Shaping a nanobody against a Chroococcales nucleotidyltransferase

The target is a nucleotidyltransferase from Chroococcales, possibly one domain of it: MSTALDLSQEQWSSYKGAKLPAIQSDHERWQRGWQVAYFLAHLLREQFGATQVAVFGSLSNREDFDIYSDLDLIVWGIHPTRFYQAVAAVTAVSNEFEVDLVDGDTPPLHLSKSLSGALAI

The starting binder is a nanobody of 118 residues: QVQLVESGGGLVQAGGSLRLSCAASRSTSNFIIMGWYRQAPGKQRELVADIILETLMVYADSVKGRFTIARDNAKNTAYLQMNSLKPEDTAVYYCNAFEKGNLSGELWGQGTQVTVSS

Structure prediction before any mutation:
Amino acid sequence: MSTALDLSQEQWSSYKGAKLPAIQSDHERWQRGWQVAYFLAHLLREQFGATQVAVFGSLSNREDFDIYSDLDLIVWGIHPTRFYQAVAAVTAVSNEFEVDLVDGDTPPLHLSKSLSGALAI
Amino acid sequence: QVQLVESGGGLVQAGGSLRLSCAASRSTSNFIIMGWYRQAPGKQRELVADIILETLMVYADSVKGRFTIARDNAKNTAYLQMNSLKPEDTAVYYCNAFEKGNLSGELWGQGTQVTVSS
Repeated sequence: MSTALDLSQEQWSSYKGAKLPAIQSDHERWQRGWQVAYFLAHLLREQFGATQVAVFGSLSNREDFDIYSDLDLIVWGIHPTRFYQAVAAVTAVSNEFEVDLVDGDTPPLHLSKSLSGALAI
Repeated sequence: QVQLVESGGGLVQAGGSLRLSCAASRSTSNFIIMGWYRQAPGKQRELVADIILETLMVYADSVKGRFTIARDNAKNTAYLQMNSLKPEDTAVYYCNAFEKGNLSGELWGQGTQVTVSS
């Protein structure tokens, strides 16, 4: 078991399990995305003082999630002087997923519809 | 070592109902995702339903409207209510879960047989 936040593509392939069918499905990628998102939420709380974290975008809506989908997170409570450090930390965790981290204390107005379906984690 | 234990399978006539349960062998485990897969003889294992947290559910098209997944996070237990069962639902049903804090923490149960007779 890997306890590190950094997983290689080989480790992710092994994690998916050799006992599953050989064809990797979008659903299995969606499940891995949720595991990574939950890992990131924990990291944001423990290392950056986040008070709330939520998932939005295609991860929160299975029908919109595909092999190109990013992980979209919104976070509150991170000190402004540390926000870019938090972005760097979350983008370094997985080679499989691009991560978009939104500052919930100053959310962009163009994301208001996407954020209406956010799921707290 | 945490194990998933399924119960509730059996033989039922078409149109009938069954409720499957899947519980962790230790109460200290915490799962992000719990779900059900099934495998009929000669076929590949397929998703039946997943539930993330208690609010985000995904169902295979073949079971939508007939099956309902729910979970009790305090007990680390998932339930699959299967209504209006059809012979095509005959399979071994497997519980699946993903542990919090363990990116390699996918777990599978031993499976429980569901047989739907006409």

The site is mostly helical. It runs from the target's H27, W30 and Q31 through W34 and Q35 to Y38 and F39, mixing aromatic rings with polar side chains. The nanobody's CDR2 loop covers the two tryptophans, CDR1 sits near Q35 and Y38, and CDR3 reaches toward F39. Numbering is sequential along each chain and follows no antibody scheme.

Every structure and outcome here is computed, and none has been measured. Each step mutates the working design, the best one so far, and is compared with it.

Step 1 makes I32L in CDR1, and the design ranks better. Isoleucine rested against the target's Q35 and Y38, and leucine keeps both while also reaching W34. Leucine branches one carbon farther from the backbone, which probably places its methyl groups closer to the tryptophan. L32 joins the working design.

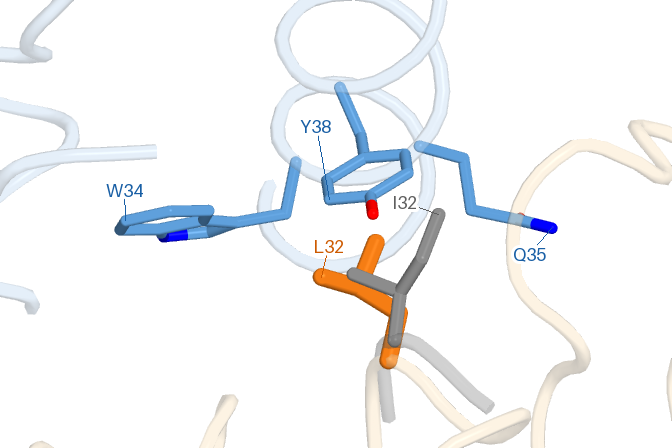
I32L beside the target's W34, Q35 and Y38, with the old side chain gray, the new one orange and target residues blue. Each close-up shows one of several predicted models, with close polar atoms joined by dashes; the discussion ignores those that don't recur across predictions.

Step 2 pairs I52F in CDR2 with F98P in CDR3, and the result ranks far worse. No reliable placement on the target emerges. The binder's I52 had lain against the target's W30 and W34, and its F98 against Q31 and Q35. A phenyl ring may crowd the tryptophans, while proline removes a ring and constrains the backbone. Either could be responsible.

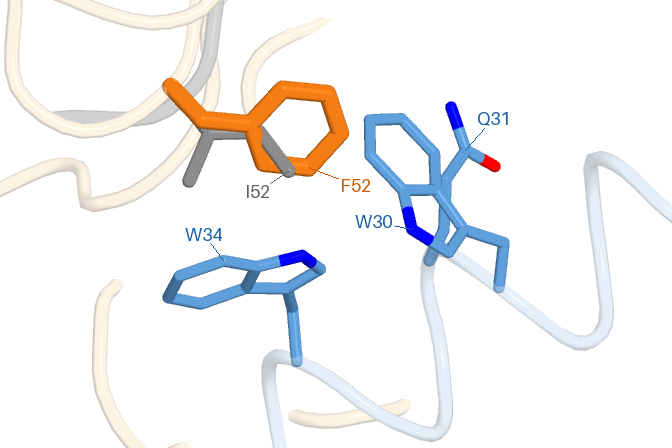
I52F near the target's W30, Q31 and W34, with the variant laid onto the earlier pose.

In step 3, D50Y and L56I in CDR2, together with F98D, rank far worse, and the binding pose is again uncertain. The binder's D50 had hydrogen bonded to the target's H27 and Q31, and L56 had contacted W30, W34 and L119. Trading a compact carboxylate for a ring, and another ring for a charge, plausibly upsets the area around the target's Q31, though the three effects cannot be separated.

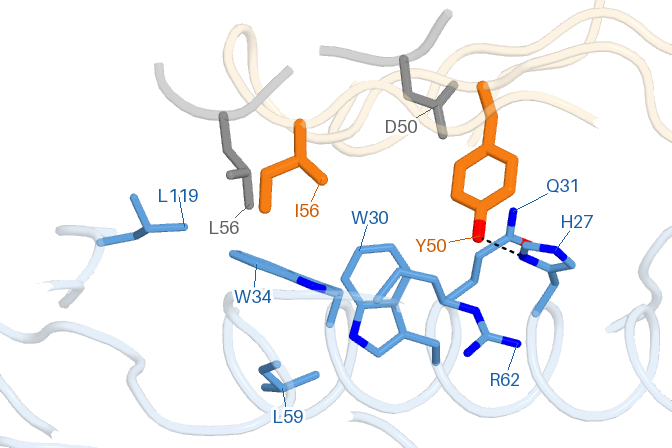
L56I and D50Y among the target's H27, W30, Q31, W34, L59, R62 and L119.

L103S in CDR3 is step 4, and it ranks about the same. In the working design, this leucine leans only on the target's Q35. Serine just grazes that residue, and the pose shifts. The leucine apparently contributes little in this arrangement, and with nothing gained from replacing it, it stays.

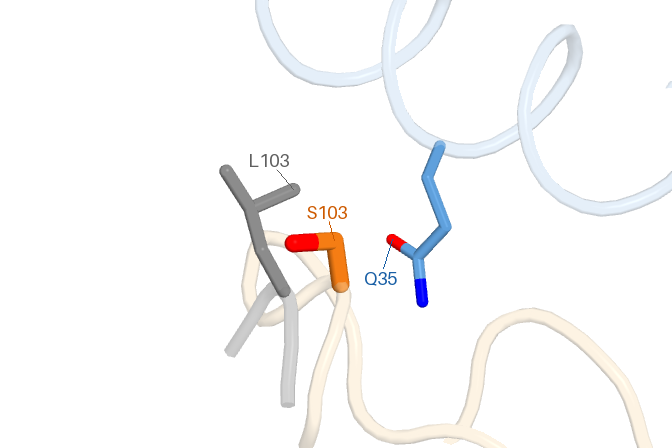
L103S beside the target's Q35, with the old binder laid onto the new pose.

Step 5 combines T55D in CDR2 with F98L and ranks far worse. Binder position 55 has no steady target contact as either residue. At 98, leucine keeps the contact with the target's Q35 but loses Q31. That suggests a flat ring spans the two glutamines more effectively, although the new charge at 55 could also matter.

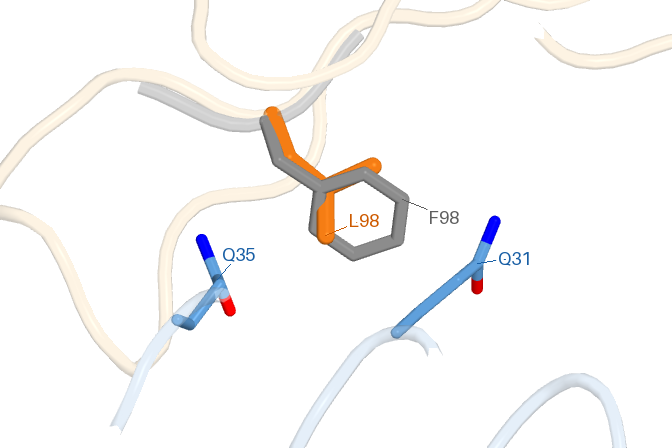
F98L next to the target's Q31 and Q35.

With L32K and L56Y, step 6 ranks far worse and yields no dependable pose. Both leucines had touched the target's W34, with the binder's L32 also against Q35 and Y38, and L56 against W30 and L119. Lysine brings a charge into a largely aromatic patch, and tyrosine needs more room than leucine, so each is a plausible cause.

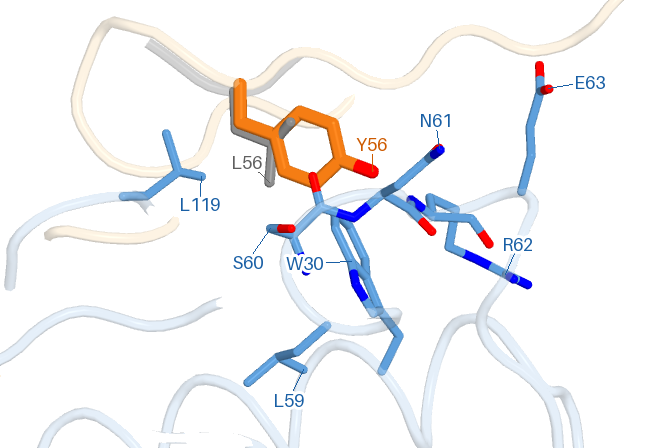
L56Y near the target's W30, L59, R62, E63 and L119, with the variant laid onto the earlier pose.

Step 7 introduces I33S in CDR1 alongside T55F, and this pair ranks far worse. The binder cannot be placed with confidence. Its I33 had pressed against the target's Q31, a contact the smaller serine might struggle to keep. T55 had no steady partner on the target, so the contacts say little about the phenylalanine.

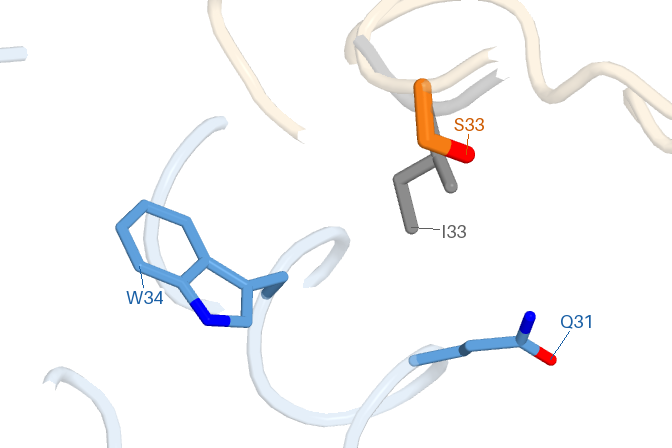
I33S near the target's Q31 and W34, with the variant laid onto the earlier pose.

Step 8 is a single mutation in CDR2, L53W, which ranks far worse. Leucine only brushed the target's W34, A120 and I121, and tryptophan holds no steady contact at all. Elsewhere, the binder's E99 and G101 gain backbone hydrogen bonds to the target's Q35, without rescuing the design. Such light losses do not explain so large a drop, though the bulky ring may disturb the loop.

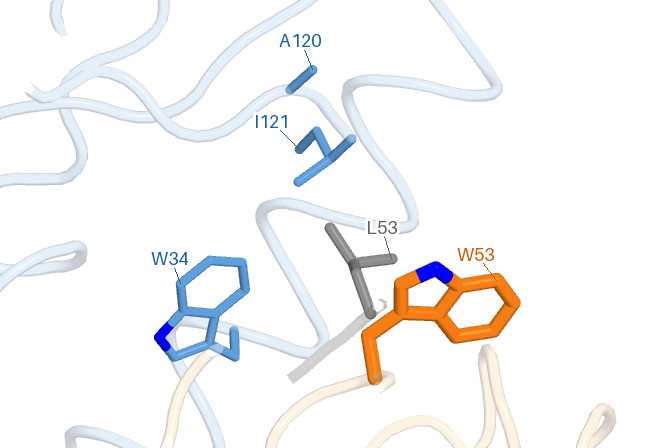
L53W with the target's W34, A120 and I121.

L32F and L56I make up step 9, and together they rank worse. Phenylalanine meets the same target residues as leucine did, W34, Q35 and Y38. Isoleucine at 56 keeps W30 and L119 but exchanges W34 for S60. The pose shifts, adding contacts from the binder's Q44, L53 and L103 to the target's K19, L119 and Q35, respectively. These may not make up for less coverage of W34, but neither mutation is isolated here.

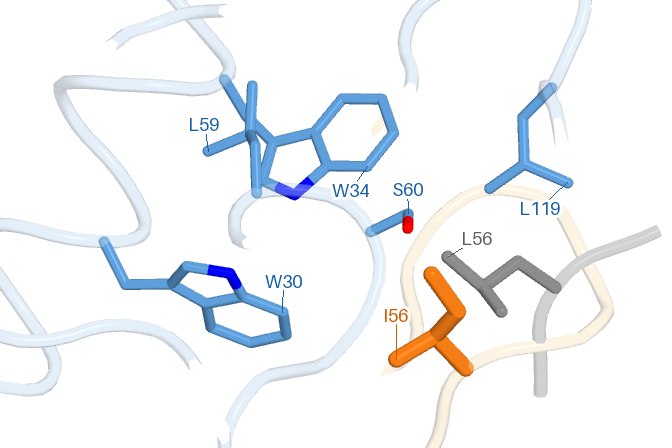
L56I among the target's W30, W34, L59, S60 and L119.

Step 10 brings F98Y and G101L into CDR3, and the design ranks better. Tyrosine keeps a ring against the target's Q35 and forms a hydrogen bond to Q31. Glycine at 101 hardly reached the target's Y38, whereas leucine nestles against Y38, F39 and H42. Both make chemical sense, one offering a hydroxyl to an amide and the other a nonpolar surface to a cluster of rings. They share the credit, and both enter the working design.

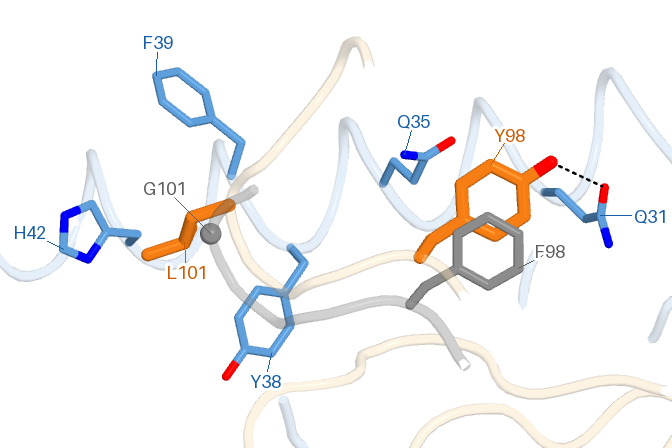
F98Y and G101L with the target's Q31, Q35, Y38, F39 and H42.

In step 11, the combination of I52V, L53G and L101Y ranks far worse. Valine at 52 still meets the target's W30 and W34. Glycine at 53 gives up light contacts with W34, Y38, A120 and I121, and tyrosine at 101 keeps Y38 and H42 but loses F39. The pose shifts, bringing the binder's L103 against the target's V36. Losing F39 or making CDR2 more flexible could each account for the drop.

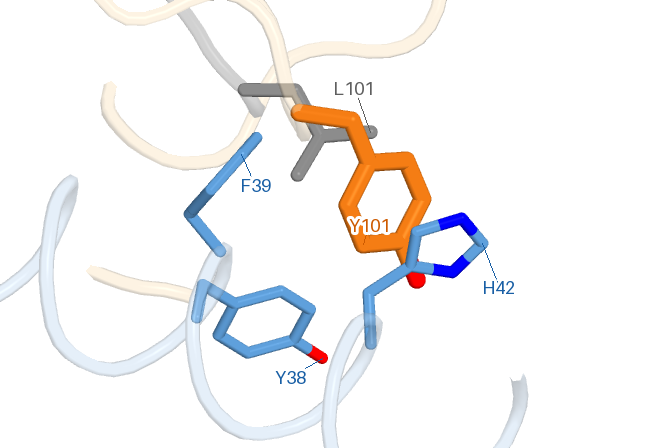
L101Y beside the target's Y38, F39 and H42.

Step 12 takes I52V with N102T and L103F, and it ranks better. Valine preserves the contacts with the target's W30 and W34, and threonine skims Q35 just as asparagine did. The visible change is at binder position 103, where leucine touched only the target's Q35 and phenylalanine reaches Q11, Y15, Q35 and F39. Serine made little difference here, so the larger ring may be finding surface that neither smaller residue used, although its own share is untested. All three mutations carry forward.

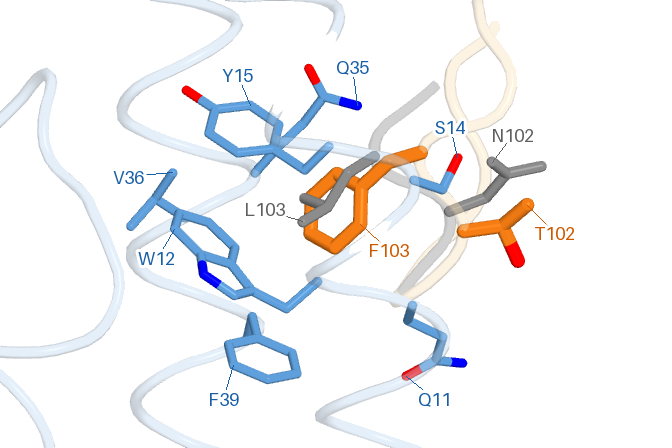
L103F and N102T near the target's Q11, Y15, Q35 and F39, with the old binder laid onto the new pose.

For step 13 the mutations are D50K and L53W, which rank far worse and leave the pose unresolved. Lysine puts a long, positive side chain where aspartate hydrogen bonded to the target's H27 and Q31. Tryptophan replaces a leucine in light contact with Y38, A120 and I121. Since L53W was already very costly alone, this says little about the lysine itself.

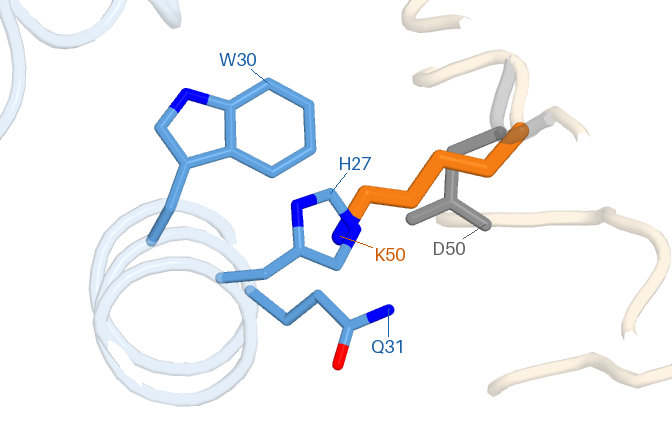
D50K near the target's H27, W30 and Q31, with the variant laid onto the earlier pose.

Step 14 applies F31L in CDR1 with L101Y and F103L, and the design ranks worse. Binder position 31 has no steady target contact either way. Tyrosine at 101 again loses the target's F39, along with a backbone hydrogen bond to Q11. Leucine at 103 touches V36 and F39 but lets go of Q11, Y15 and Q35. As the pose shifts, the binder's L53 settles on the target's Y38 and L56 leaves S60. The reduced reach of CDR3 is a likely cause.

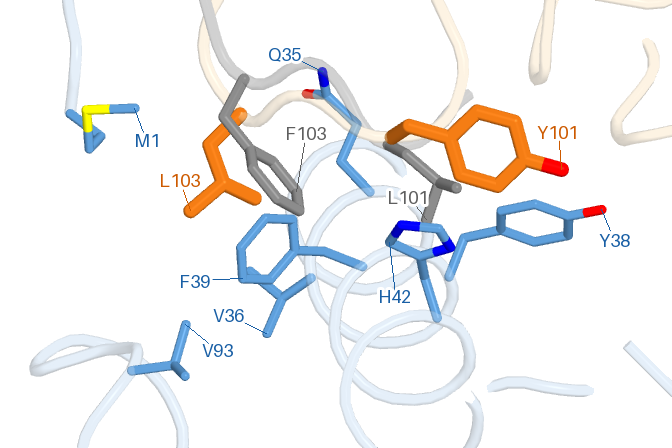
F103L and L101Y near the target's Q35, V36, Y38, F39 and H42, with the old binder laid onto the new pose.

L32F, D50T and V58F, in step 15, rank far worse. Phenylalanine at 32 again has the same partners as leucine. Threonine at 50 keeps the hydrogen bond to the target's H27 and touches W30, but loses the bond to Q31. Phenylalanine at 58 in CDR2 stays on R62 and leaves W30 for H27 and E63. The binder's L101 also slips off the target's F39. The missing Q31 bond is one suspect among several.

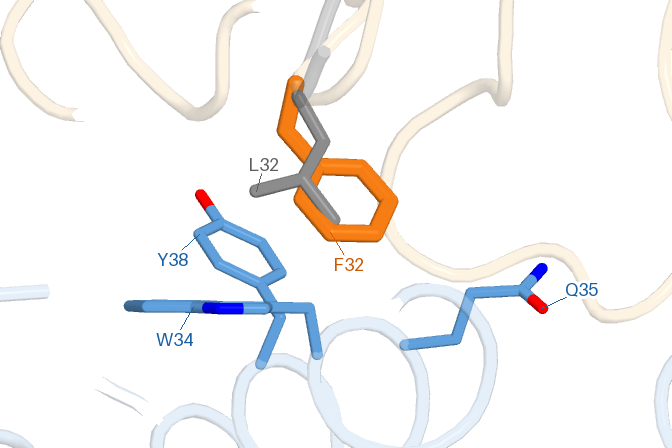
L32F against the target's W34, Q35 and Y38.

Step 16 tests D50W alone, and it ranks far worse. Tryptophan lies against the target's H27, W30 and Q31 but makes neither of aspartate's hydrogen bonds. The binder's framework Y37 also loses its bond to Q31, and Y98 comes off Q35. New contacts from the binder's T102 backbone to the target's Q35, and from F103 to V36, do not compensate. This spot seems to need a compact partner for both H27 and Q31, which fits the poor showing of designs with tyrosine, lysine or threonine here.

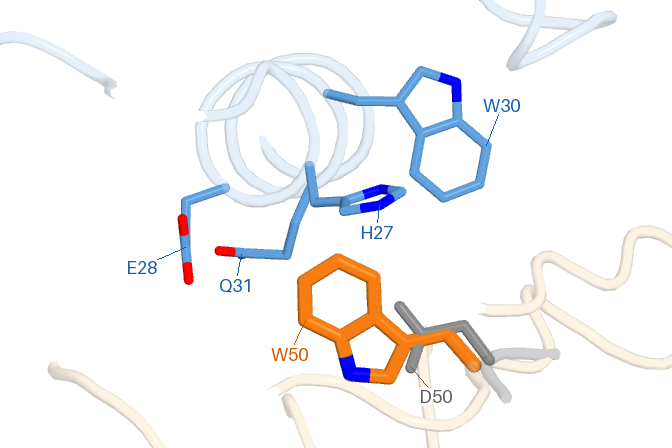
D50W among the target's H27, E28, W30 and Q31.

The best design overall comes from step 12. It carries I32L, I52V, F98Y, G101L, N102T and L103F, ranks far better than the start, and has a confidently predicted interface.

Its sequence is: QVQLVESGGGLVQAGGSLRLSCAASRSTSNFLIMGWYRQAPGKQRELVADIVLETLMVYADSVKGRFTIARDNAKNTAYLQMNSLKPEDTAVYYCNAYEKLTFSGELWGQGTQVTVSS

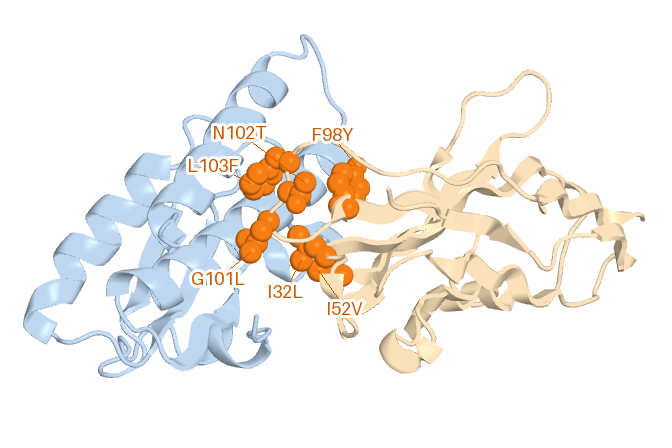
The whole final complex, with the target pale blue, the binder pale orange and side chains that differ from the start as orange spheres.

For this target, the predictions favor a polar center with hydrophobic contacts around it. The target's Q31 takes hydrogen bonds from the binder's Y37, D50 and Y98, with D50 also bonding to H27. The binder's I33 and L47 rest against Q31 and H27, respectively. The target's W30 and W34 suit moderate aliphatic side chains: leucine at binder positions 32 and 56, valine or isoleucine at 52, and valine at 58.

In CDR3, the predictions favor tyrosine at 98, leucine at 101 against the target's Y38, F39 and H42, and phenylalanine at 103 reaching Q11 and Y15, though each arrived with other mutations. The binder's K100 also hydrogen bonds to the target's Y38, and its K64 forms a salt bridge with the target's E63, but neither was varied.

The clearest thing to avoid is tryptophan at binder position 50 or 53, each very costly alone. With less certainty, the predictions disfavor aromatic rings at 32, 52, 56, 58 and 101, a charge at 32 or 98, and losing the ring at 98. Added contacts help little when they come at the expense of the hydrogen bonds to the target's H27 and Q31.